The target was a DsbA family protein from Staphylococcus.

Target sequence: MGSNESNAKVVLYGDLRCPHCKDFHKNTFPRIKKDYIDKGKISFEYRDLGILGFGSFKLGKLSYVIDKHAPNEYWNYIDAALNINANPDKLISDLNVSKNIRDKIKKDYKEKIIMLQKMEYINVVN

Starting nanobody, numbered sequentially along the chain: EVQLVESGGGLVQAGGSLRLSCVASGIILSINLMAWYRQPPGNERDWVATIKGEIILYADSVKGRFTVSRDNAKNTLYLQMNSLEPEDTATYYCWDFFREIWGQGTLVTVSS

Backbone model:
């Protein structure tokens, strides 16, 4: 976001289930966007850490799947996930993409979640 | 910028050992799911091992011979390869599951 000739880049590391990240997005980020990003003073990137549990990891992984297949929807996804308490299936259905792109996102995400679930099952057993 | 850089490949005789490194920048290895893959010449990329936290999974073909470890202070992932066989000849890649980033790879050649 904010891709023009800015001299500074800000990277925010967060978690889509973190209450402080949601509060920042609601109460602080709009001012940063208005005063810095929209005026070309900074570029801004969000990078999810997926660290607050299995649910947060799934939302974070989905953010990178969306960036891969539909990068123009990445920020809309981050905004939706931070503002509402929605599950990945609803968030995918709400994307403004073609059926073909949505199907690619669903397939890619499902394959990745299956891989993750195998690791989590082993962790629980051990 | 996010990067993975593999190193430590080379030519080794069958039965020998090598230790590969994957240095990461822009990624926190201790909390990510990371993997090693390999691509034999003229073949598809094959899964070798996966690590998340303290849990490590190995492909059957490398169990008991390969060991994955991580140095969190250096943000580096390792693959210790022992009892190498000619079938282990491949370009080895580390891979970040979360962001799906690949390194450039490091070539391992095991001669008979």
């Amino acid at each position: 976001m904010g891709s023009n000739e800015s001299n500074a880049k800000v990277v925010l590391y967060g978690d889509l289930r973190c209450p402080h990240c949601k509060d920042f997005h609601k109460n602080t980020f709009p001012r940063i966007k208005k005063d810095y990003i929209d005026k070309g003073k900074i570029s801004f990137e969000y990078r999810d850490l997926g660290i607050l549990g299995f649910g947060s990891f799934k939302l974070g992984k989905l953010s990178y799947v969306i960036d891969k297949h539909a990068p123009n929807e990445y920020w809309n996804y981050i905004d939706a996930a931070l503002n509402i308490n929605a599950n990945p299936d609803k968030l995918i259905s709400d994307l403004n993409v073609s059926k073909n792109i949505r199907d690619k996102i669903k397939k890619d995400y499902k394959e990745k979640i299956i891989m993750l679930q195998k690791m989590e099952y082993i962790n629980v057993v051990n | 910028e996010v990067q993975l850089v593999e190193s430590g490949g080379g030519l080794v005789q069958a039965g020998g050992s090598l230790r590969l490194s994957c240095v990461a920048s822009g990624i926190i290895l201790s909390i990510n799911l990371m993997a090693w893959y390999r691509q034999p010449p003229g073949n598809e990329r094959d899964w070798v091992a996966t690590i998340k936290g303290e849990i490590i999974l190995y492909a059957d073909s490398v169990k008991g011979r390969f060991t994955v470890s991580r140095d969190n202070a250096k943000n580096t992932l390792y693959l210790q390869m022992n009892s190498l066989e000619p079938e282990d000849t491949a370009t080895y890649y580390c891979w970040d599951f979360f962001r799906e980033i690949w390194g450039q790879g490091t070539l391992v050649t095991v001669s008979s």

All structures and outcomes here were computed rather than measured, and may not reflect real binding.

## Variant 1: I55L and F98S

When I55L in CDR2 and F98S in CDR3 were modeled, the complex was destabilized. One edit reshaped an aliphatic side chain and the other removed an aromatic ring. Neither design could be placed reliably on the target, so contacts offered no explanation. The starting nanobody remained the reference, the best design so far.

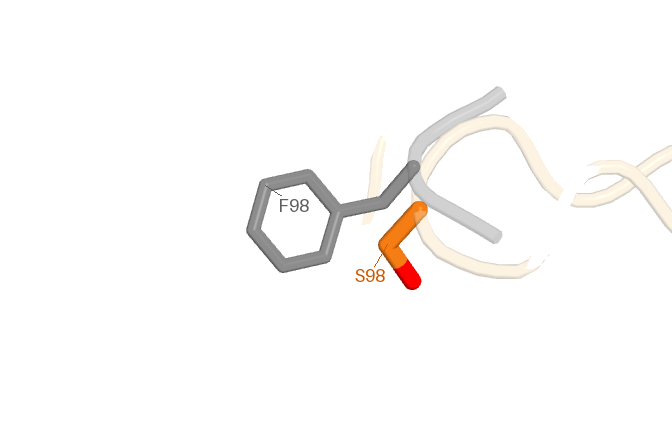
F98S, with the old binder laid onto the new pose and no target residue near enough to draw; close-ups show old side chains gray, new ones orange and target residues blue. Only one of the repeated predictions is pictured each time, with dashes for its possible hydrogen bonds; the discussion ignores those that don't recur across predictions.

## Variant 2: T50G and I55Y

In the T50G, I55Y variant, the binder's predicted hold was weaker. CDR2 lost a small side chain and gained a bulky ring, but the pose stayed uncertain, leaving no contacts to interpret. Both edits were dropped.

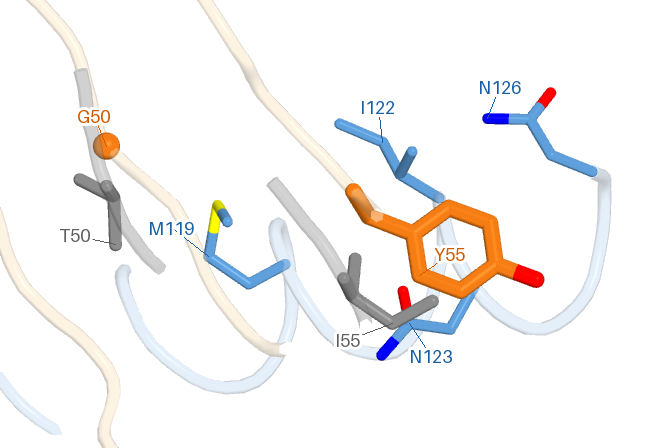
T50G and I55Y with target M119, I122, N123 and N126.

## Variant 3: F97D

The F97D edit boosted predicted affinity and set a new reference. A defined pose emerged, with a backbone hydrogen bond from CDR3's D97 to target K61. A short acidic side chain plausibly suited the nearby target lysines better than a phenyl ring.

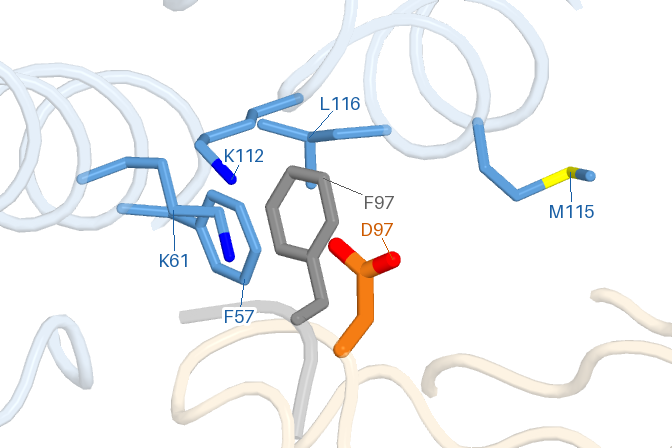
F97D with target F57, K61, K112, M115 and L116.

## Variant 4: I55W and D97E

With I55W and D97E, binding was predicted to be far looser than the reference's. I55 had rested against target M119, I122 and N123, and D97 had bonded to target K61, but the variant had no reliable pose. Either larger side chain may have crowded the interface, and neither was kept.

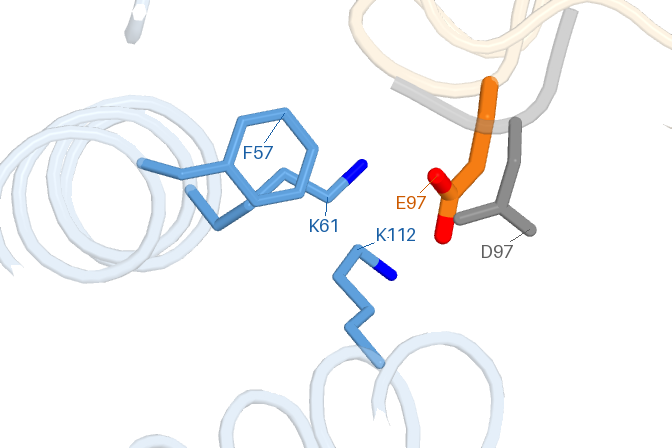
D97E with target F57, K61 and K112.

## Variant 5: I31R and L33Y

Put simply, I31R and L33Y made the modeled binder stick far less tightly. In CDR1, I31 had touched target I51, while L33 had lain against target F57, M115 and L116. The pose became uncertain, perhaps because larger, more polar groups suited these hydrophobic partners poorly.

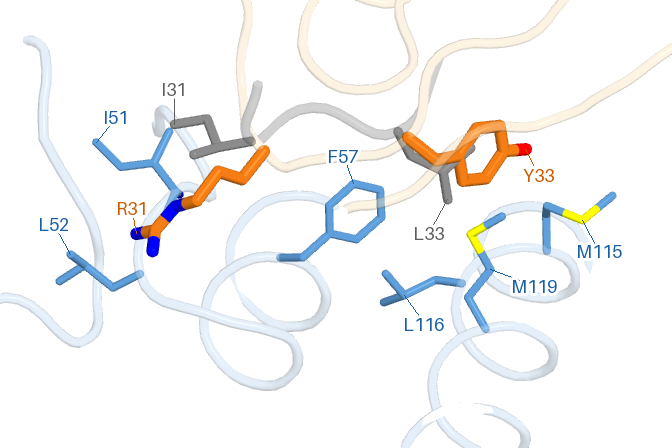
I31R and L33Y, laid onto the earlier pose, with target I51, F57, M115 and L116.

## Variant 6: D97Y

D97Y, applied alone, yielded a far looser predicted binder. The defined pose vanished, along with its hydrogen bond to target K61. Both phenylalanine and tyrosine had now fared worse than aspartate, suggesting that position 97 did not readily accommodate a ring.

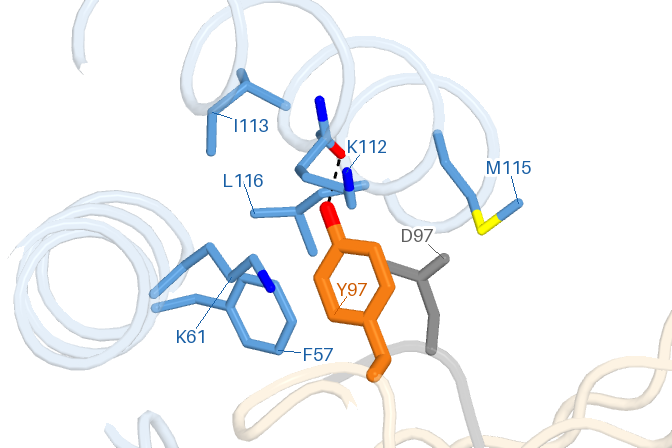
D97Y with target F57, K61, K112 and M115.

## Variant 7: I55L and F98Y

When I55L and F98Y were modeled, the complex was greatly destabilized and lost its clear arrangement. F98 had nestled among target D48, L49, G50, F57, G60, K61 and Y64, with a backbone hydrogen bond to K61. An added hydroxyl may have been hard to bury there, although I55L could also have disturbed packing around target M119.

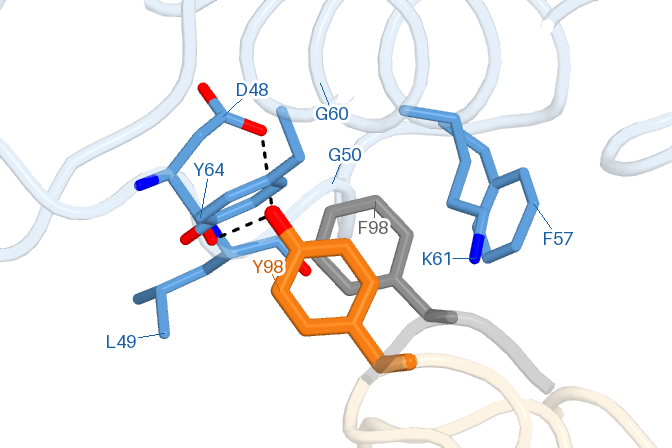
F98Y with target D48, L49, F57, K61 and Y64.

## Variant 8: K52F and G53R

In the K52F, G53R variant, the predicted hold was stronger, and both CDR2 edits entered the reference. F52 kept the lysine's contacts with target F54 and L116 and added M119, a hydrophobic patch that plausibly preferred a ring to a charge. R53 hydrogen-bonded to the backbone of target I51, where glycine had made no lasting contact. Binder L33 also gained target M119, while binder I55 lost target I122. Either edit could have driven the improvement.

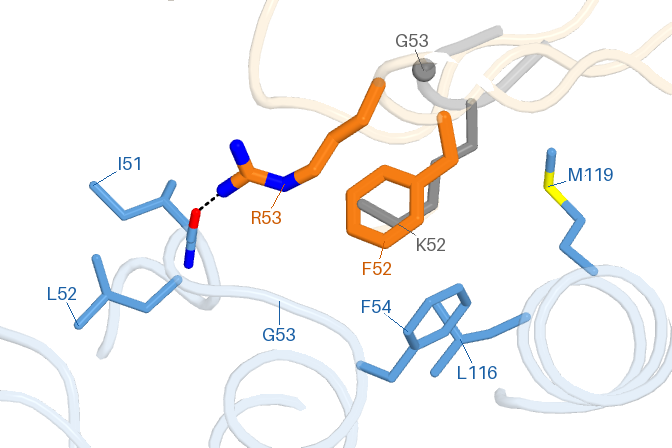
K52F and G53R with target I51, F54, L116 and M119.

## Variant 9: I31R and R53G

The I31R and R53G edits compromised predicted affinity. R31 still touched target I51, but returning to glycine at 53 removed the hydrogen bond to that residue's backbone. The cost may have come from the missing bond, from placing a charge beside a hydrophobic partner, or from both.

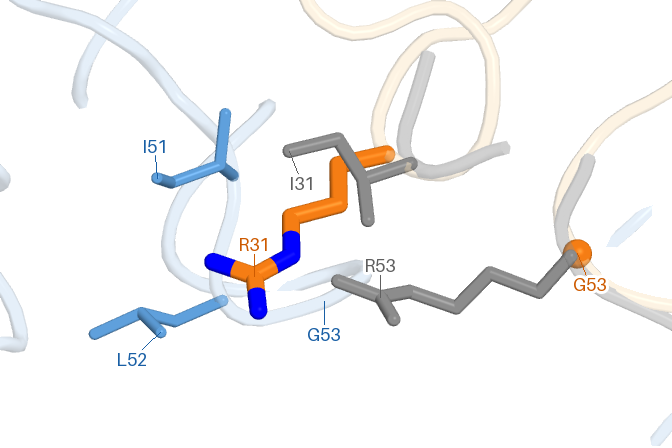
I31R and R53G with target I51, L52 and G53.

## Variant 10: L57M and E100K

L57M with E100K was predicted to bind far more loosely than the reference, and gave no dependable pose. CDR2's L57 had contacted target K118, M119 and I122, and CDR3's E100 had formed salt bridges with target K61 and K112. Reversing that charge probably turned attraction into repulsion, though the effect of L57M could not be separated.

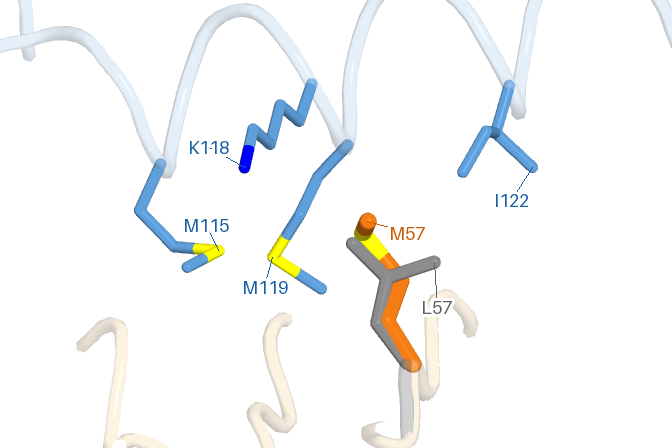
L57M, laid onto the earlier pose, with target M115, K118, M119 and I122.

## Variant 11: T50A and I55V

Put simply, T50A and I55V made the modeled binder stick more tightly, and both were carried forward. A50 retained threonine's contacts with target M115 and M119. V55 kept target M119 and N123 and regained I122. Together, the smaller nonpolar side chains may have let CDR2 settle better against the helix.

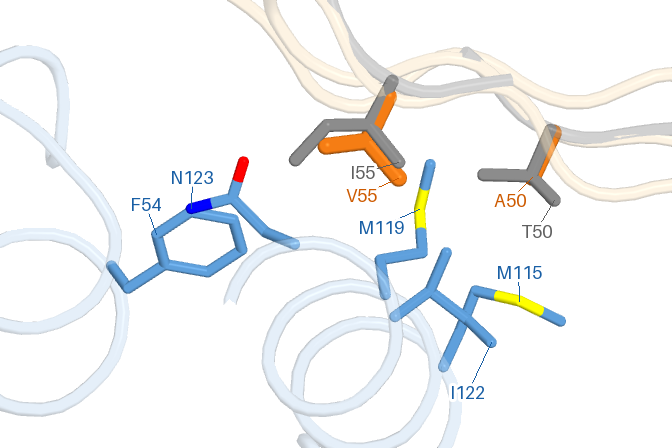
T50A and I55V with target M115, M119, I122 and N123.

## Variant 12: L57F and R99M

L57F and R99M, applied together, yielded a far looser predicted binder with no clear placement. L57 had lain against target K118, M119 and I122, whereas CDR3's R99 had only grazed target L49. Added bulk or lost charge may have mattered, but the contacts did not explain so large a drop.

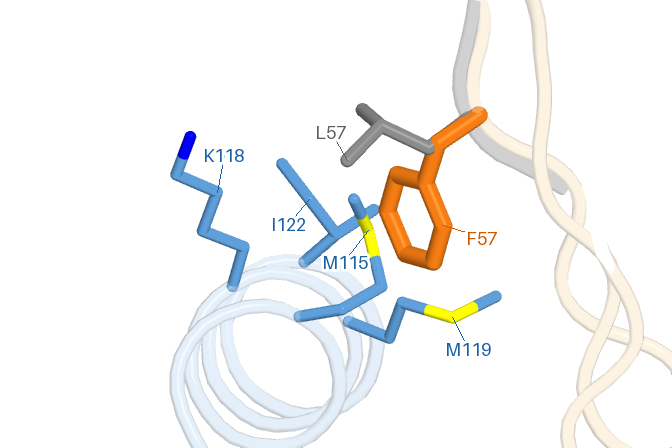
L57F, laid onto the earlier pose, with target M115, K118, M119 and I122.

## Variant 13: R53P and V55K

When R53P and V55K were modeled, the complex was severely destabilized and its geometry became uncertain. Proline replaced the residue bonded to target I51 and may have distorted CDR2. Lysine put a long, charged chain where valine had fitted against target M119, I122 and N123.

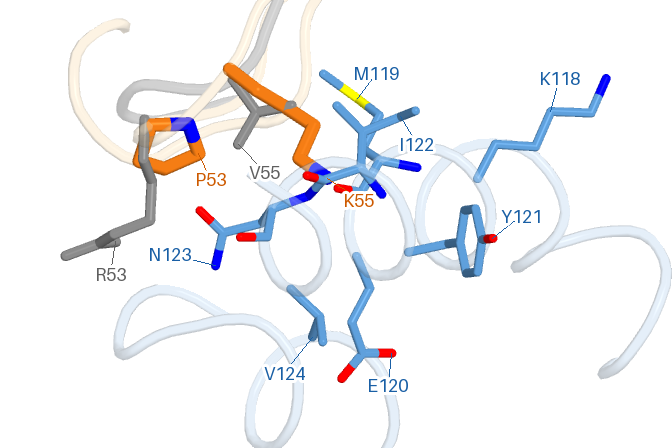
R53P and V55K, laid onto the earlier pose, with target M119, I122 and N123.

## Variant 14: I31L and E54G

In the I31L, E54G variant, the predicted hold was stronger, making it the new reference. L31 touched target I51 as isoleucine had, and neither residue at 54 made a lasting contact. Binder R53, however, gained packing against target G53. Glycine may have relaxed the CDR2 turn, though leucine could also have contributed.

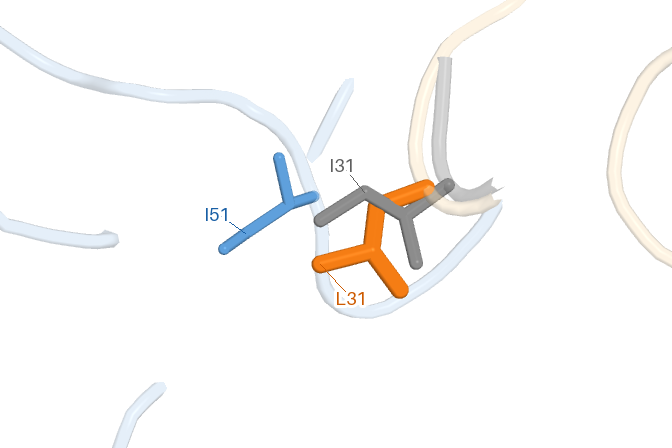
I31L with target I51.

## Variant 15: L31I and L57F

The L31I and L57F edits reduced predicted affinity. Position 31 still met target I51, and F57 reached target I122 as well as K118, leucine's partner in this reference. The contacts did not explain the loss: touching more of the target was no guarantee of improvement.

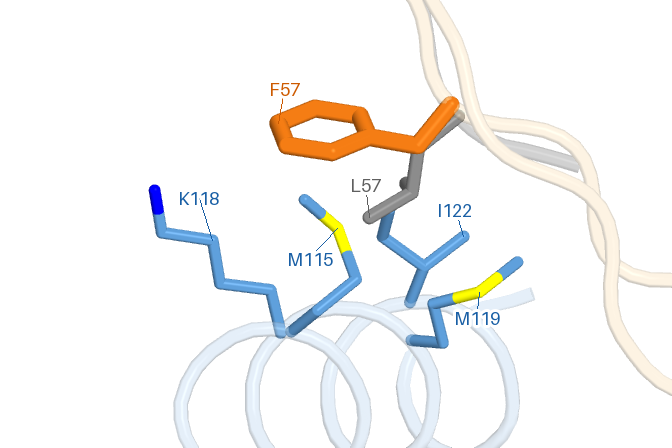
L57F with target M115, K118, M119 and I122.

## Variant 16: D97G

With D97G, binding was expected to be looser than the reference's. Glycine preserved the backbone hydrogen bond to target K61 but gave up contact with target F57. Binder W95 gained target M115, while binder L33 lost target L116. The aspartate side chain therefore seemed useful in itself, perhaps for packing or for steadying the loop.

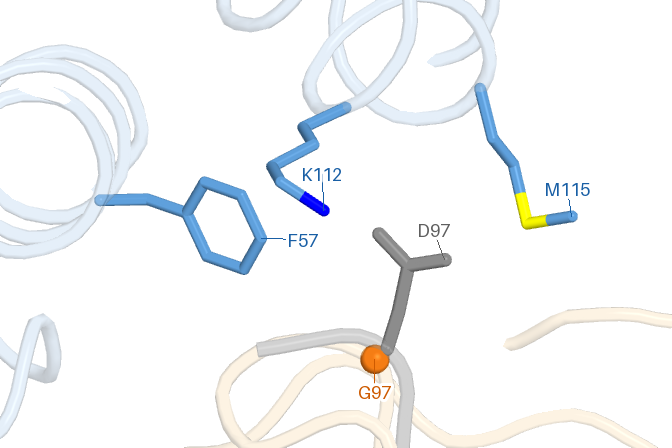
D97G with target F57, K112 and M115.

## Variant 17: N32Y and R53V

Put simply, N32Y and R53V made the modeled binder stick far less tightly. CDR1's N32 had only brushed target L49 and I51, whereas Y32 hydrogen-bonded to the L49 backbone and leaned on I51. But V53 lost arginine's contacts with target I51 and G53, binder F52 lost target G53, and binder F98 lost its hydrogen bond to target K61. These losses apparently outweighed the local gain.

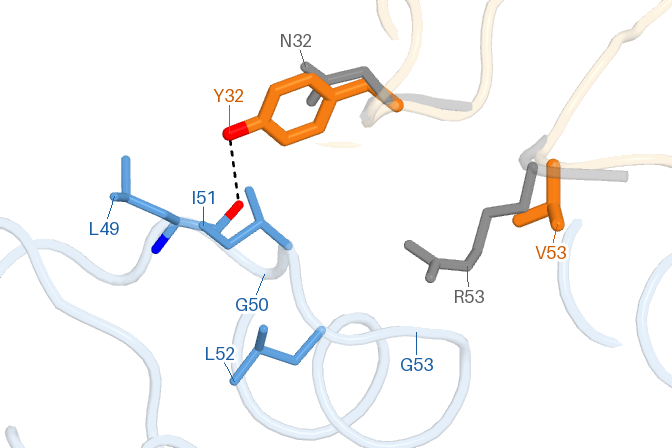
N32Y and R53V with target L49, I51 and G53.

## Variant 18: F98V

F98V, applied alone, yielded a far looser predicted binder without a trustworthy pose. Valine was probably too short to fill the space that phenylalanine had occupied between the target's D48–G50 loop and its helical F57, G60, K61 and Y64.

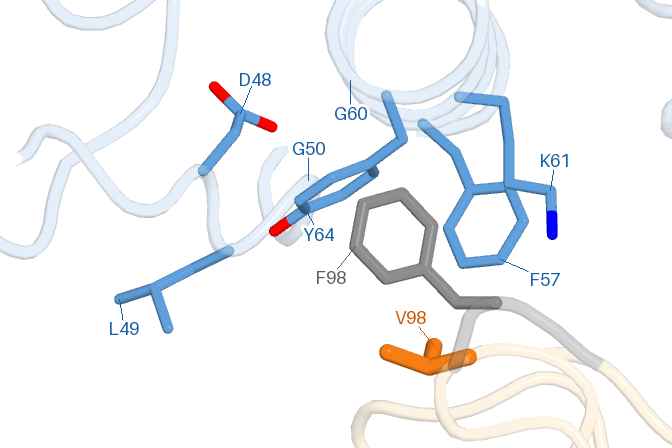
F98V with target D48, L49, F57, K61 and Y64.

## Variant 19: I51Q and F98W

When I51Q and F98W were modeled, the complex was destabilized, and neither edit was kept. In CDR2, Q51 skimmed target M119 as isoleucine had. W98 retained most of phenylalanine's contacts, including the hydrogen bond, but lost target D48, while binder D97 lost target F57. The larger ring may have fitted less well, although I51Q could have shared the cost.

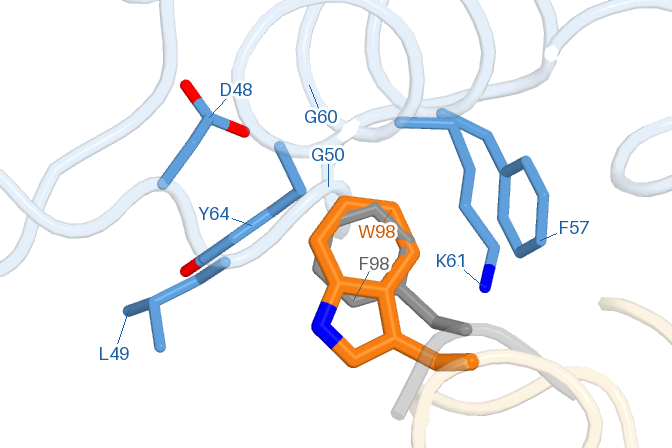
F98W with target D48, L49, F57, K61 and Y64.

## The final design and what the predictions favored

Variant 14 was the best overall, with a confidently modeled interface and far stronger predicted binding than the start. It carried I31L, T50A, K52F, G53R, E54G, I55V and F97D.

Final sequence: EVQLVESGGGLVQAGGSLRLSCVASGIILSLNLMAWYRQPPGNERDWVAAIFRGVILYADSVKGRFTVSRDNAKNTLYLQMNSLEPEDTATYYCWDDFREIWGQGTLVTVSS

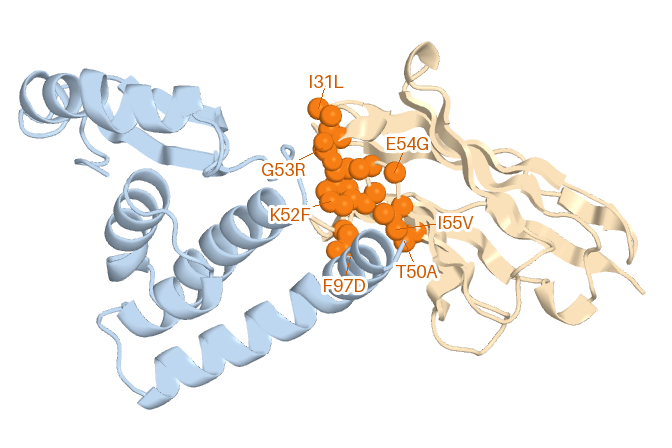
The final complex, with the target pale blue, the binder pale orange and side chains that differ from the start as orange spheres.

In CDR3, the predictions favored phenylalanine at 98, seated between the target's D48–G50 loop and the adjoining helix, with acidic residues on either side. D97 touched target F57 and made a backbone hydrogen bond to target K61, while E100 bridged target K61 and K112. Only positions 97 and 98 were tested by single edits, so the other preferences were less certain.

The target's hydrophobic face, around F54, F57, M115, L116, M119 and I122, favored nonpolar partners: L33, framework W47 and F52, with small side chains at 50 and 55. At the edges, binder L57 met target K118, binder L31 met target I51, and arginine at 53, followed by glycine, bonded to the target's backbone.

The predictions argued against a ring or glycine at 97 and against valine at 98. Paired edits also cautioned against a positive charge at 100, losing arginine at 53, added bulk at 55 or 57, and large polar side chains at 31 or 33.